User: The target is the sulfurtransferase complex subunit TusB from Candidatus Lokiarchaeota.
Target sequence: MQEKKKIVYLYGFSHTNDAKFDILFEIIQEHSQLNIDMIIIFLHDGVIGTSKRTLTTEKLRNLLNLPISVYALIPDIKARGMDPKTLNDKVKGIGYDQLVDVLVESEKIVSWM
Starting antibody Fv, each chain numbered sequentially: VH: QVQLVQSGAEVKKPGASVKVSCKASGYSLSFFDNSWVRQAPGQGLEWMGVIRAGSSTKYAQKLQGRVTMTTDTSTSTAYMELRSLRSDDTAVYYCARDVNFSANVWGQGTTVTVSS VL: DIQMTQSPSSLSASVGDRVTITCRASEDDDIEASWYQQKPGKAPKLLIYANKYLWTGVPSRFSGSGSGTDFTLTISSLQPEDFATYYCQQLRLPLTFGQGTKLEIK

Advisor: Every structure and binding effect described here comes from computation rather than experiment.

User: Round one mutates heavy phenylalanine 31 to tyrosine, arginine 97 to aspartate and asparagine 100 to valine. What happens?

Advisor: The modelled interface deteriorates sharply, and no reliable pose emerges. In the parent sequence, heavy Phe31 in CDR-H1 rests against target Ile39, Asp101, Val102 and Glu105. In CDR-H3, Arg97 pairs with target Asp37, and Asn100 hydrogen-bonds to the target backbone. Any of these mutations could be responsible.

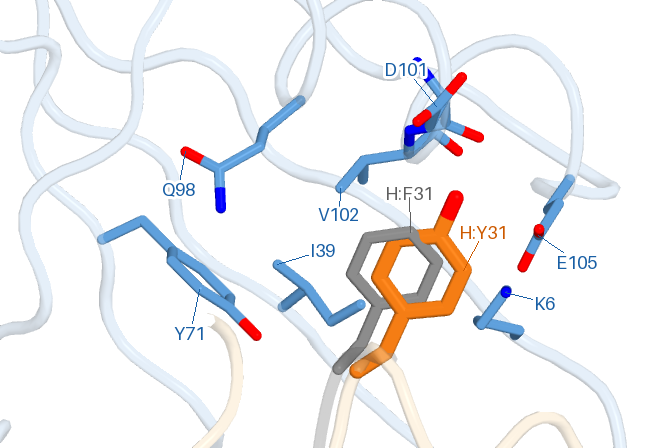
Heavy Phe31 to tyrosine on the parent's pose near target Ile39, Val102 and Glu105, with old side chain gray, new orange and target blue. Dashes in these pictures mark polar contacts in a single prediction; the text goes by what most predictions agree on, which may be fewer bonds.

User: What about heavy serine 102 to isoleucine?

Advisor: The predicted effect is positive. This CDR-H3 serine had no lasting contact, whereas isoleucine reaches target Pro67, probably burying more nonpolar surface. Light Leu93 also meets target Asp89. The mutation joins the parent sequence.

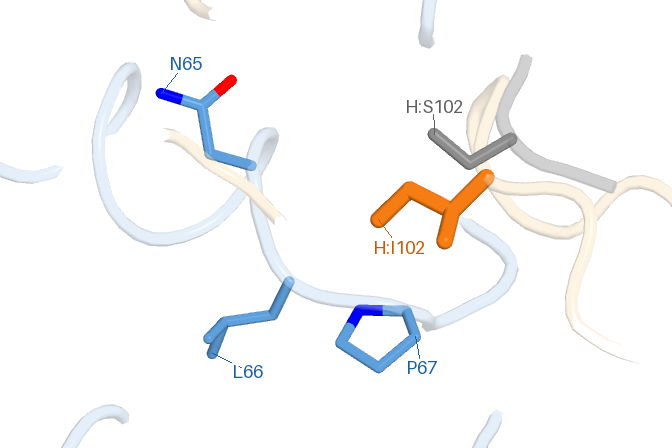
Heavy Ser102 to isoleucine beside target Leu66 and Pro67.

User: And heavy phenylalanine 101 to glycine?

Advisor: This is predicted to be severely damaging, leaving the docking uncertain. The CDR-H3 ring lay against target Asp89 and Lys90. Glycine removes that surface and may loosen the loop.

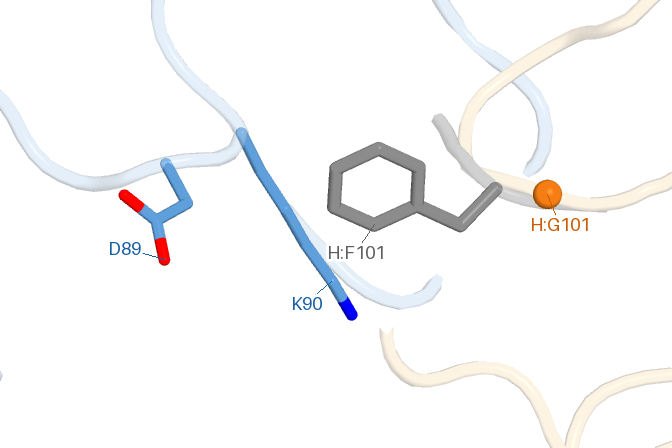
Heavy Phe101 to glycine beside target Asp89 and Lys90.

User: Next come heavy phenylalanine 31 to leucine, light glutamate 32 to serine and light leucine 91 to asparagine.

Advisor: The set is predicted to be tolerated, without gain, so the parent sequence stays. Heavy Leu31 still covers target Val102 and Glu105, suggesting that a ring is dispensable. Light Ser32 in CDR-L1 gives up a salt bridge to target Arg61 but keeps the hydrogen bond to target Asn65, which light Asn91 in CDR-L3 now also bonds.

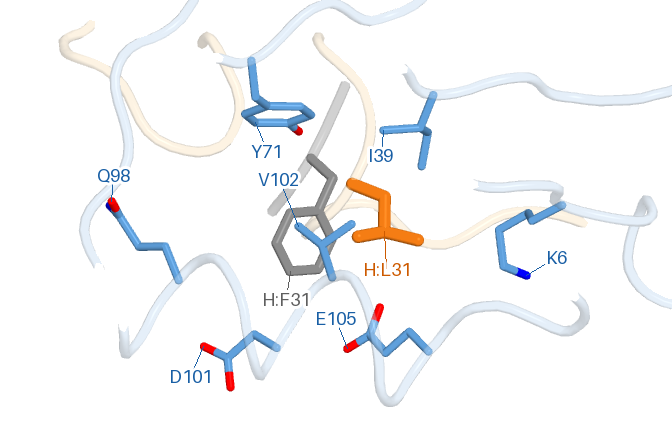
Heavy Phe31 to leucine among target Lys6, Val102 and Glu105.

User: How about heavy valine 99 to aspartate, heavy phenylalanine 101 to glutamate and light leucine 93 to tyrosine?

Advisor: They are predicted to destabilize the complex greatly, with no dependable pose. Heavy Val99 in CDR-H3 covered target Pro67 and Ile68, while heavy Phe101 and light Leu93 touched target Asp89. Carboxylates plausibly suit neither a nonpolar patch nor an acidic neighbor, though no mutation is isolated.

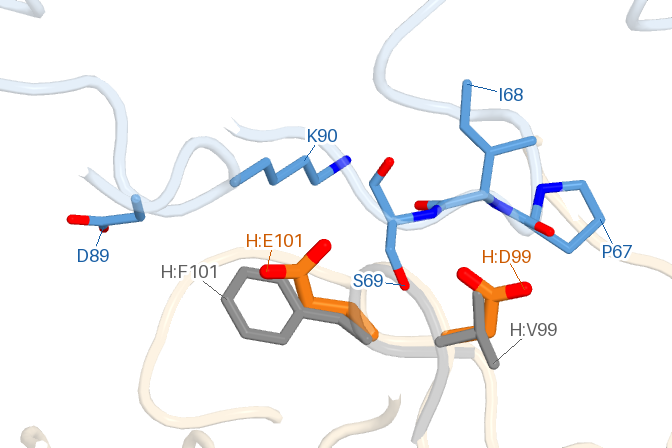
Heavy Val99 to aspartate and Phe101 to glutamate on the parent's pose, near target Pro67 and Asp89.

User: Round six takes heavy glycine 26 to proline, tyrosine 27 to asparagine and arginine 52 to asparagine.

Advisor: The predicted effect is strongly negative, and the Fv has no clear placement. The two CDR-H1 residues only grazed the target's N-terminus, but Arg52 in CDR-H2 bonded to the backbone of target Asp89. Asparagine may fall short of it, or CDR-H1 may change shape.

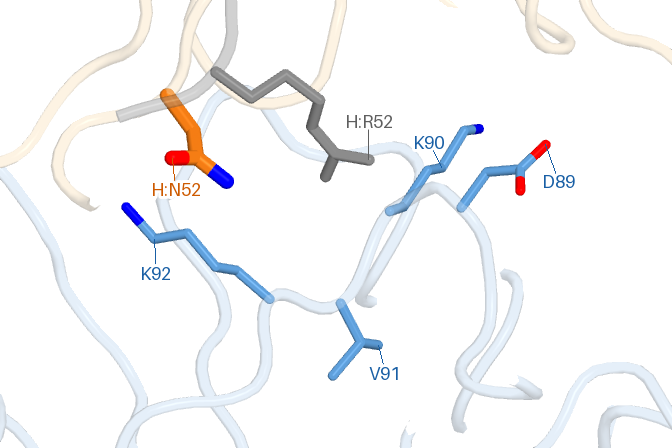
Heavy Arg52 to asparagine near target Asp89 and Lys92.

User: What of heavy glycine 26 to tyrosine, heavy asparagine 100 to valine and light alanine 50 to glutamine?

Advisor: The modelled interface deteriorates greatly, again without a trustworthy pose. Valine cannot reproduce heavy Asn100's bonds to the backbone of target Leu64 and Leu66. Glutamine might also crowd target Asn65, where light Ala50 in CDR-L2 sat.

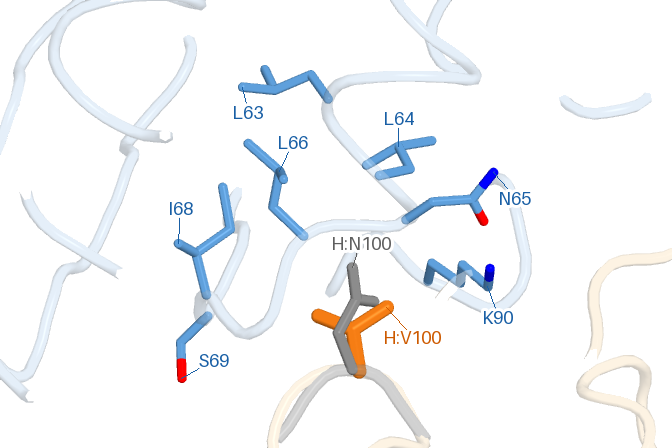
Heavy Asn100 to valine on the parent's pose, near target Leu64 and Leu66.

User: And heavy serine 28 to alanine?

Advisor: It is predicted to be advantageous and is carried forward. The CDR-H1 serine only brushed target Glu105, while alanine sits against target Lys6. Heavy Ser30 gains hydrogen bonds to target Tyr71 and Glu105, although heavy Arg97 loses its salt bridge. The benefit may come from the loop resettling.

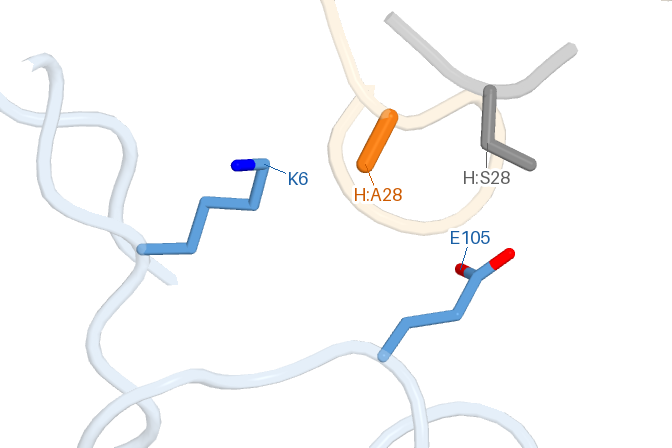
Heavy Ser28 to alanine near target Lys6 and Glu105.

User: What does heavy serine 30 to glutamate do?

Advisor: It is predicted to destabilize the complex. Those new hydrogen bonds vanish, and a negative charge lands near target Glu105, probably repelling it.

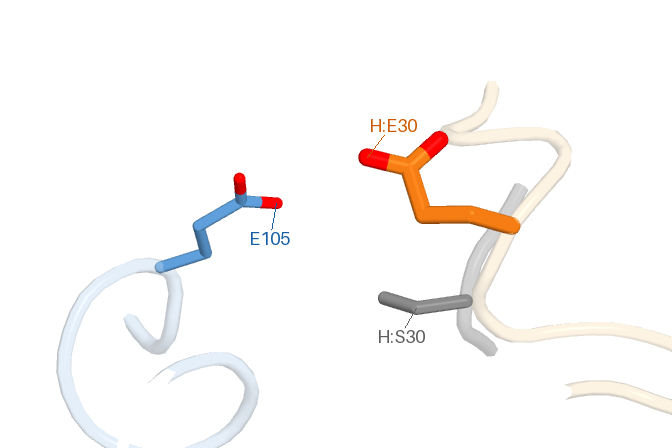
Heavy Ser30 to glutamate near target Glu105, with the parent laid onto the new pose.

User: Round ten combines heavy serine 30 to methionine, light tyrosine 49 to proline and light arginine 92 to isoleucine.

Advisor: The predicted effect is markedly negative. Heavy Met30 loses serine's bonds and merely skims target Asp101. In the light framework, Pro49 abandons tyrosine's contact with target Pro67 and could distort the strand. Light position 92 had little contact to lose.

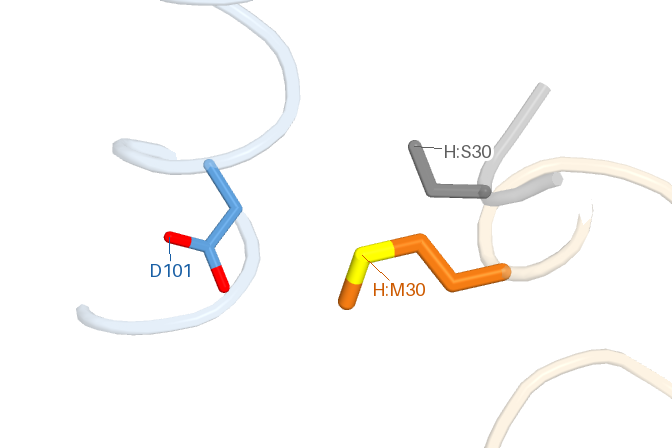
Heavy Ser30 to methionine near target Asp101, with the parent laid onto the new pose.

User: What about heavy asparagine 100 to valine alone?

Advisor: It is predicted to be highly damaging, with no credible pose. The amide bonded to the backbone of target Leu64, Leu66 and Ile68, which valine's side chain cannot do. This loss could suffice to explain rounds one and seven, leaving their other mutations unjudged.

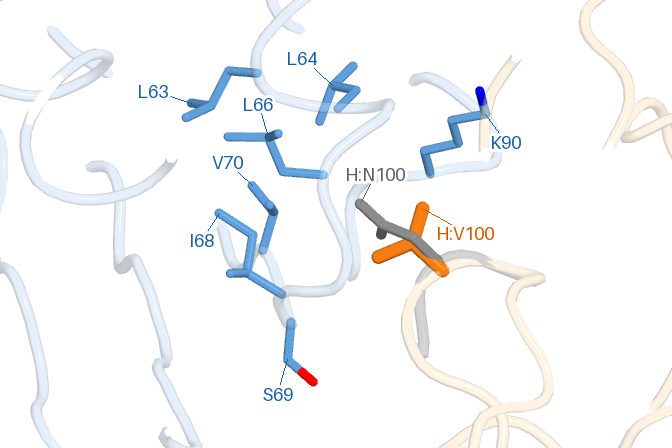
Heavy Asn100 to valine beside target Leu64, Leu66 and Ile68.

User: Now heavy serine 30 to alanine, phenylalanine 32 to valine and arginine 52 to lysine?

Advisor: The modelled interface deteriorates substantially. Lys52 preserves arginine's contacts with target Asp89 and Lys92. Suspicion therefore falls more on CDR-H1, where Ala30 loses its hydrogen bonds and Val32 no longer reaches target Asp37.

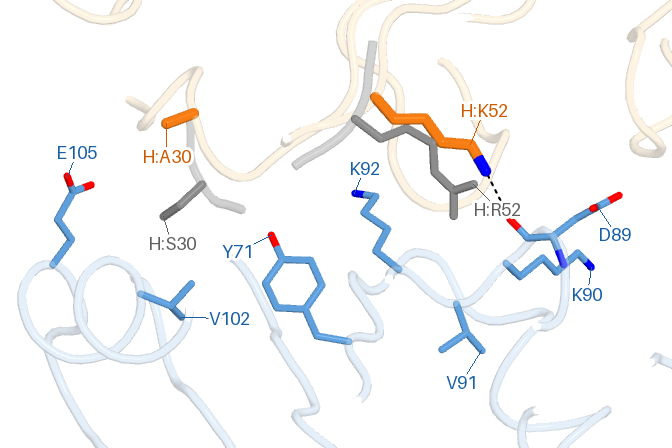
Heavy Arg52 to lysine and Ser30 to alanine, with target Asp89, Lys92 and Glu105.

User: And heavy serine 30 to lysine, heavy glycine 54 to threonine and light isoleucine 31 to threonine?

Advisor: The modelled interface improves, and all three enter the parent sequence. Heavy Lys30 forms a salt bridge with target Glu105, supplying the complementary charge that glutamate lacked. Heavy Thr54 in CDR-H2 leans on target Lys92, where glycine offered no side chain, and heavy Gly26 gains a backbone bond to target Lys4. Light position 31 stays out of contact. The credit cannot be apportioned.

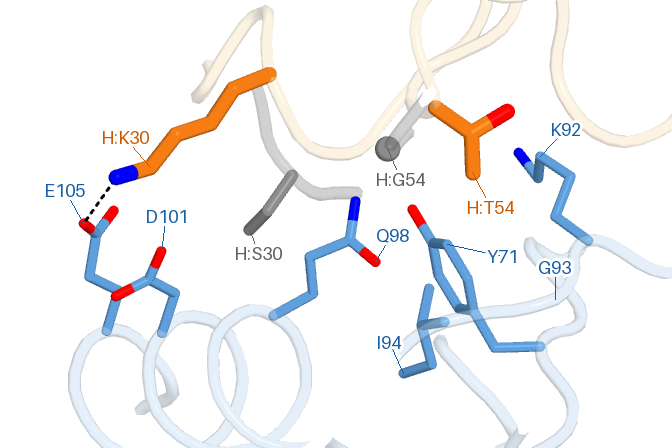
Heavy Ser30 to lysine and Gly54 to threonine, with target Glu105 and Lys92.

User: How does heavy asparagine 100 to arginine fare?

Advisor: It is predicted to destabilize the complex severely, and the pose becomes unreliable. Arginine can donate hydrogen bonds, but is probably too long for asparagine's backbone site and brings positive charge near target Lys90.

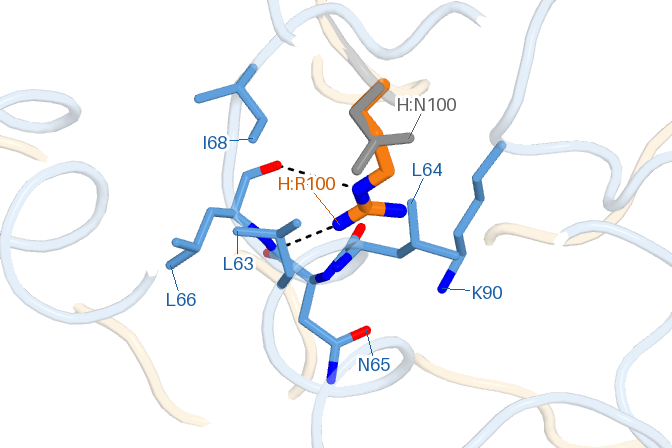
Heavy Asn100 to arginine near target Leu64, Leu66 and Lys90.

User: Then heavy lysine 30 to arginine, heavy phenylalanine 32 to histidine and light threonine 56 to histidine?

Advisor: The predicted effect is negative. Heavy Arg30 keeps the salt bridge, and light position 56 remains peripheral. Heavy His32 trades packing for a hydrogen bond to target Asp37, while heavy Arg97's regained bridge to that aspartate disappears, as do contacts with target Lys4. Those losses may outweigh the new bond.

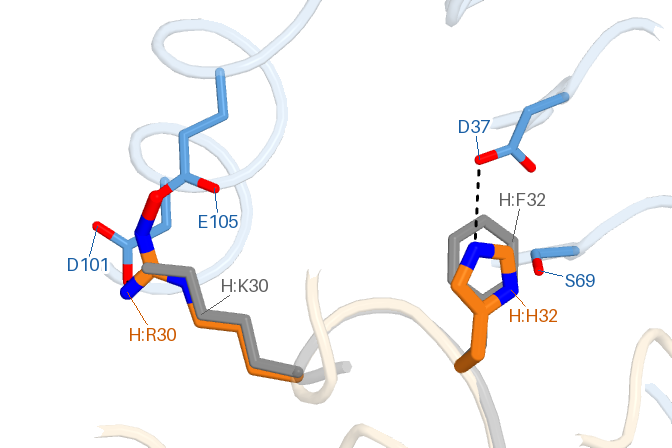
Heavy Phe32 to histidine and Lys30 to arginine, with target Asp37 and Glu105.

User: What about light glutamate 32 to aspartate?

Advisor: The predicted effect is neutral, and the parent sequence stands. The shorter acid loses a salt bridge to target Lys90 but still bonds to target Asn65. As with serine earlier, the bridge seems expendable.

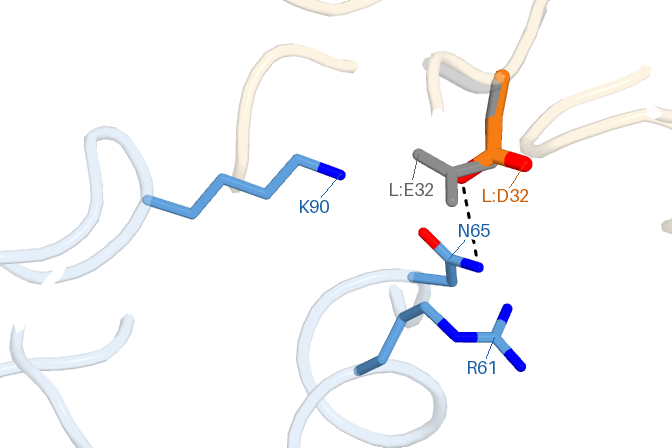
Light Glu32 to aspartate near target Asn65 and Lys90.

User: And heavy asparagine 34 to valine, light aspartate 30 to tyrosine and light leucine 91 to asparagine?

Advisor: They are predicted to be tolerated, with no advantage, and are not kept. Light Tyr30 in CDR-L1 touches target Arg61 without aspartate's salt bridge, while light Asn91 adds a possibly compensating bond to target Asn65. Heavy position 34 contacts nothing steadily either way.

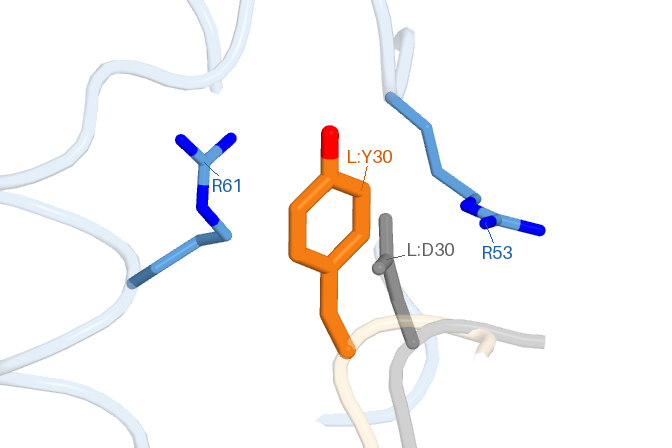
Light Asp30 to tyrosine near target Arg53 and Arg61.

User: What follows from heavy glycine 26 to leucine, heavy arginine 97 to leucine and light threonine 56 to valine?

Advisor: The modelled interface deteriorates badly. The leucines forfeit the backbone bond to target Lys4 and the bridge to target Asp37, and heavy Phe31 leaves target Asp101 and Val102. Light Val56 gains a backbone bond to target Gln33, apparently too little to compensate.

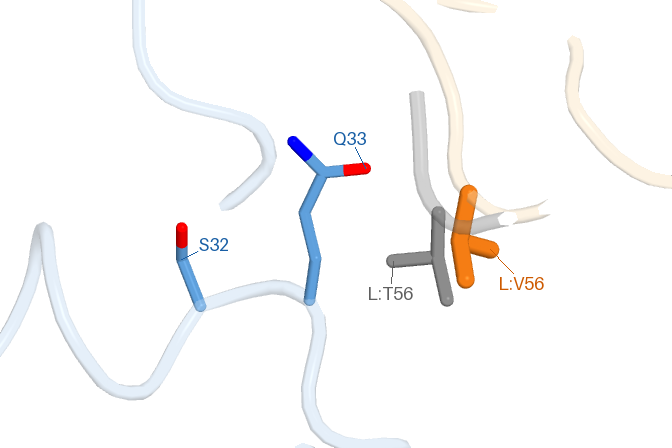
Light Thr56 to valine beside target Ser32 and Gln33.

User: Which design is best overall?

Advisor: The round thirteen design, with heavy Ala28, Lys30, Thr54 and Ile102 and light Thr31. It has a confidently modelled interface and is predicted to bind far better than the start.
Final sequence: VH: QVQLVQSGAEVKKPGASVKVSCKASGYALKFFDNSWVRQAPGQGLEWMGVIRATSSTKYAQKLQGRVTMTTDTSTSTAYMELRSLRSDDTAVYYCARDVNFIANVWGQGTTVTVSS VL: DIQMTQSPSSLSASVGDRVTITCRASEDDDTEASWYQQKPGKAPKLLIYANKYLWTGVPSRFSGSGSGTDFTLTISSLQPEDFATYYCQQLRLPLTFGQGTKLEIK

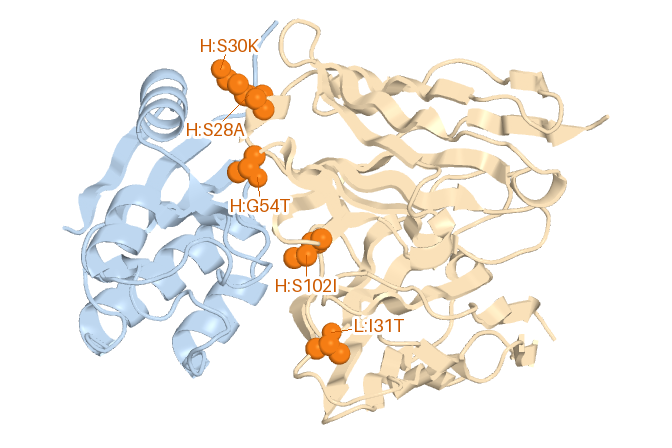
The final complex, target pale blue and binder pale orange, with side chains that differ from the start as orange spheres.

User: What does this target want from a binder?

Advisor: The clearest predicted preferences lie in CDR-H3: heavy Asn100 bonding to the backbone around target Leu64 and Leu66, Phe101 against target Asp89 and Lys90, and nonpolar Ile102 alongside Val99 on target Pro67. In CDR-H1, the predictions favor alanine at 28 and, on evidence from grouped mutations, lysine at 30 facing target Glu105, a large hydrophobe at 31 and phenylalanine at 32.

Heavy Gly26, Arg52 and Arg97 and light Tyr49 seem worth keeping, though none is changed alone. Light 30, 32 and 91 appear more forgiving. The predictions argue against replacing heavy Asn100, stripping the ring from heavy Phe101, or placing an acid opposite target Glu105.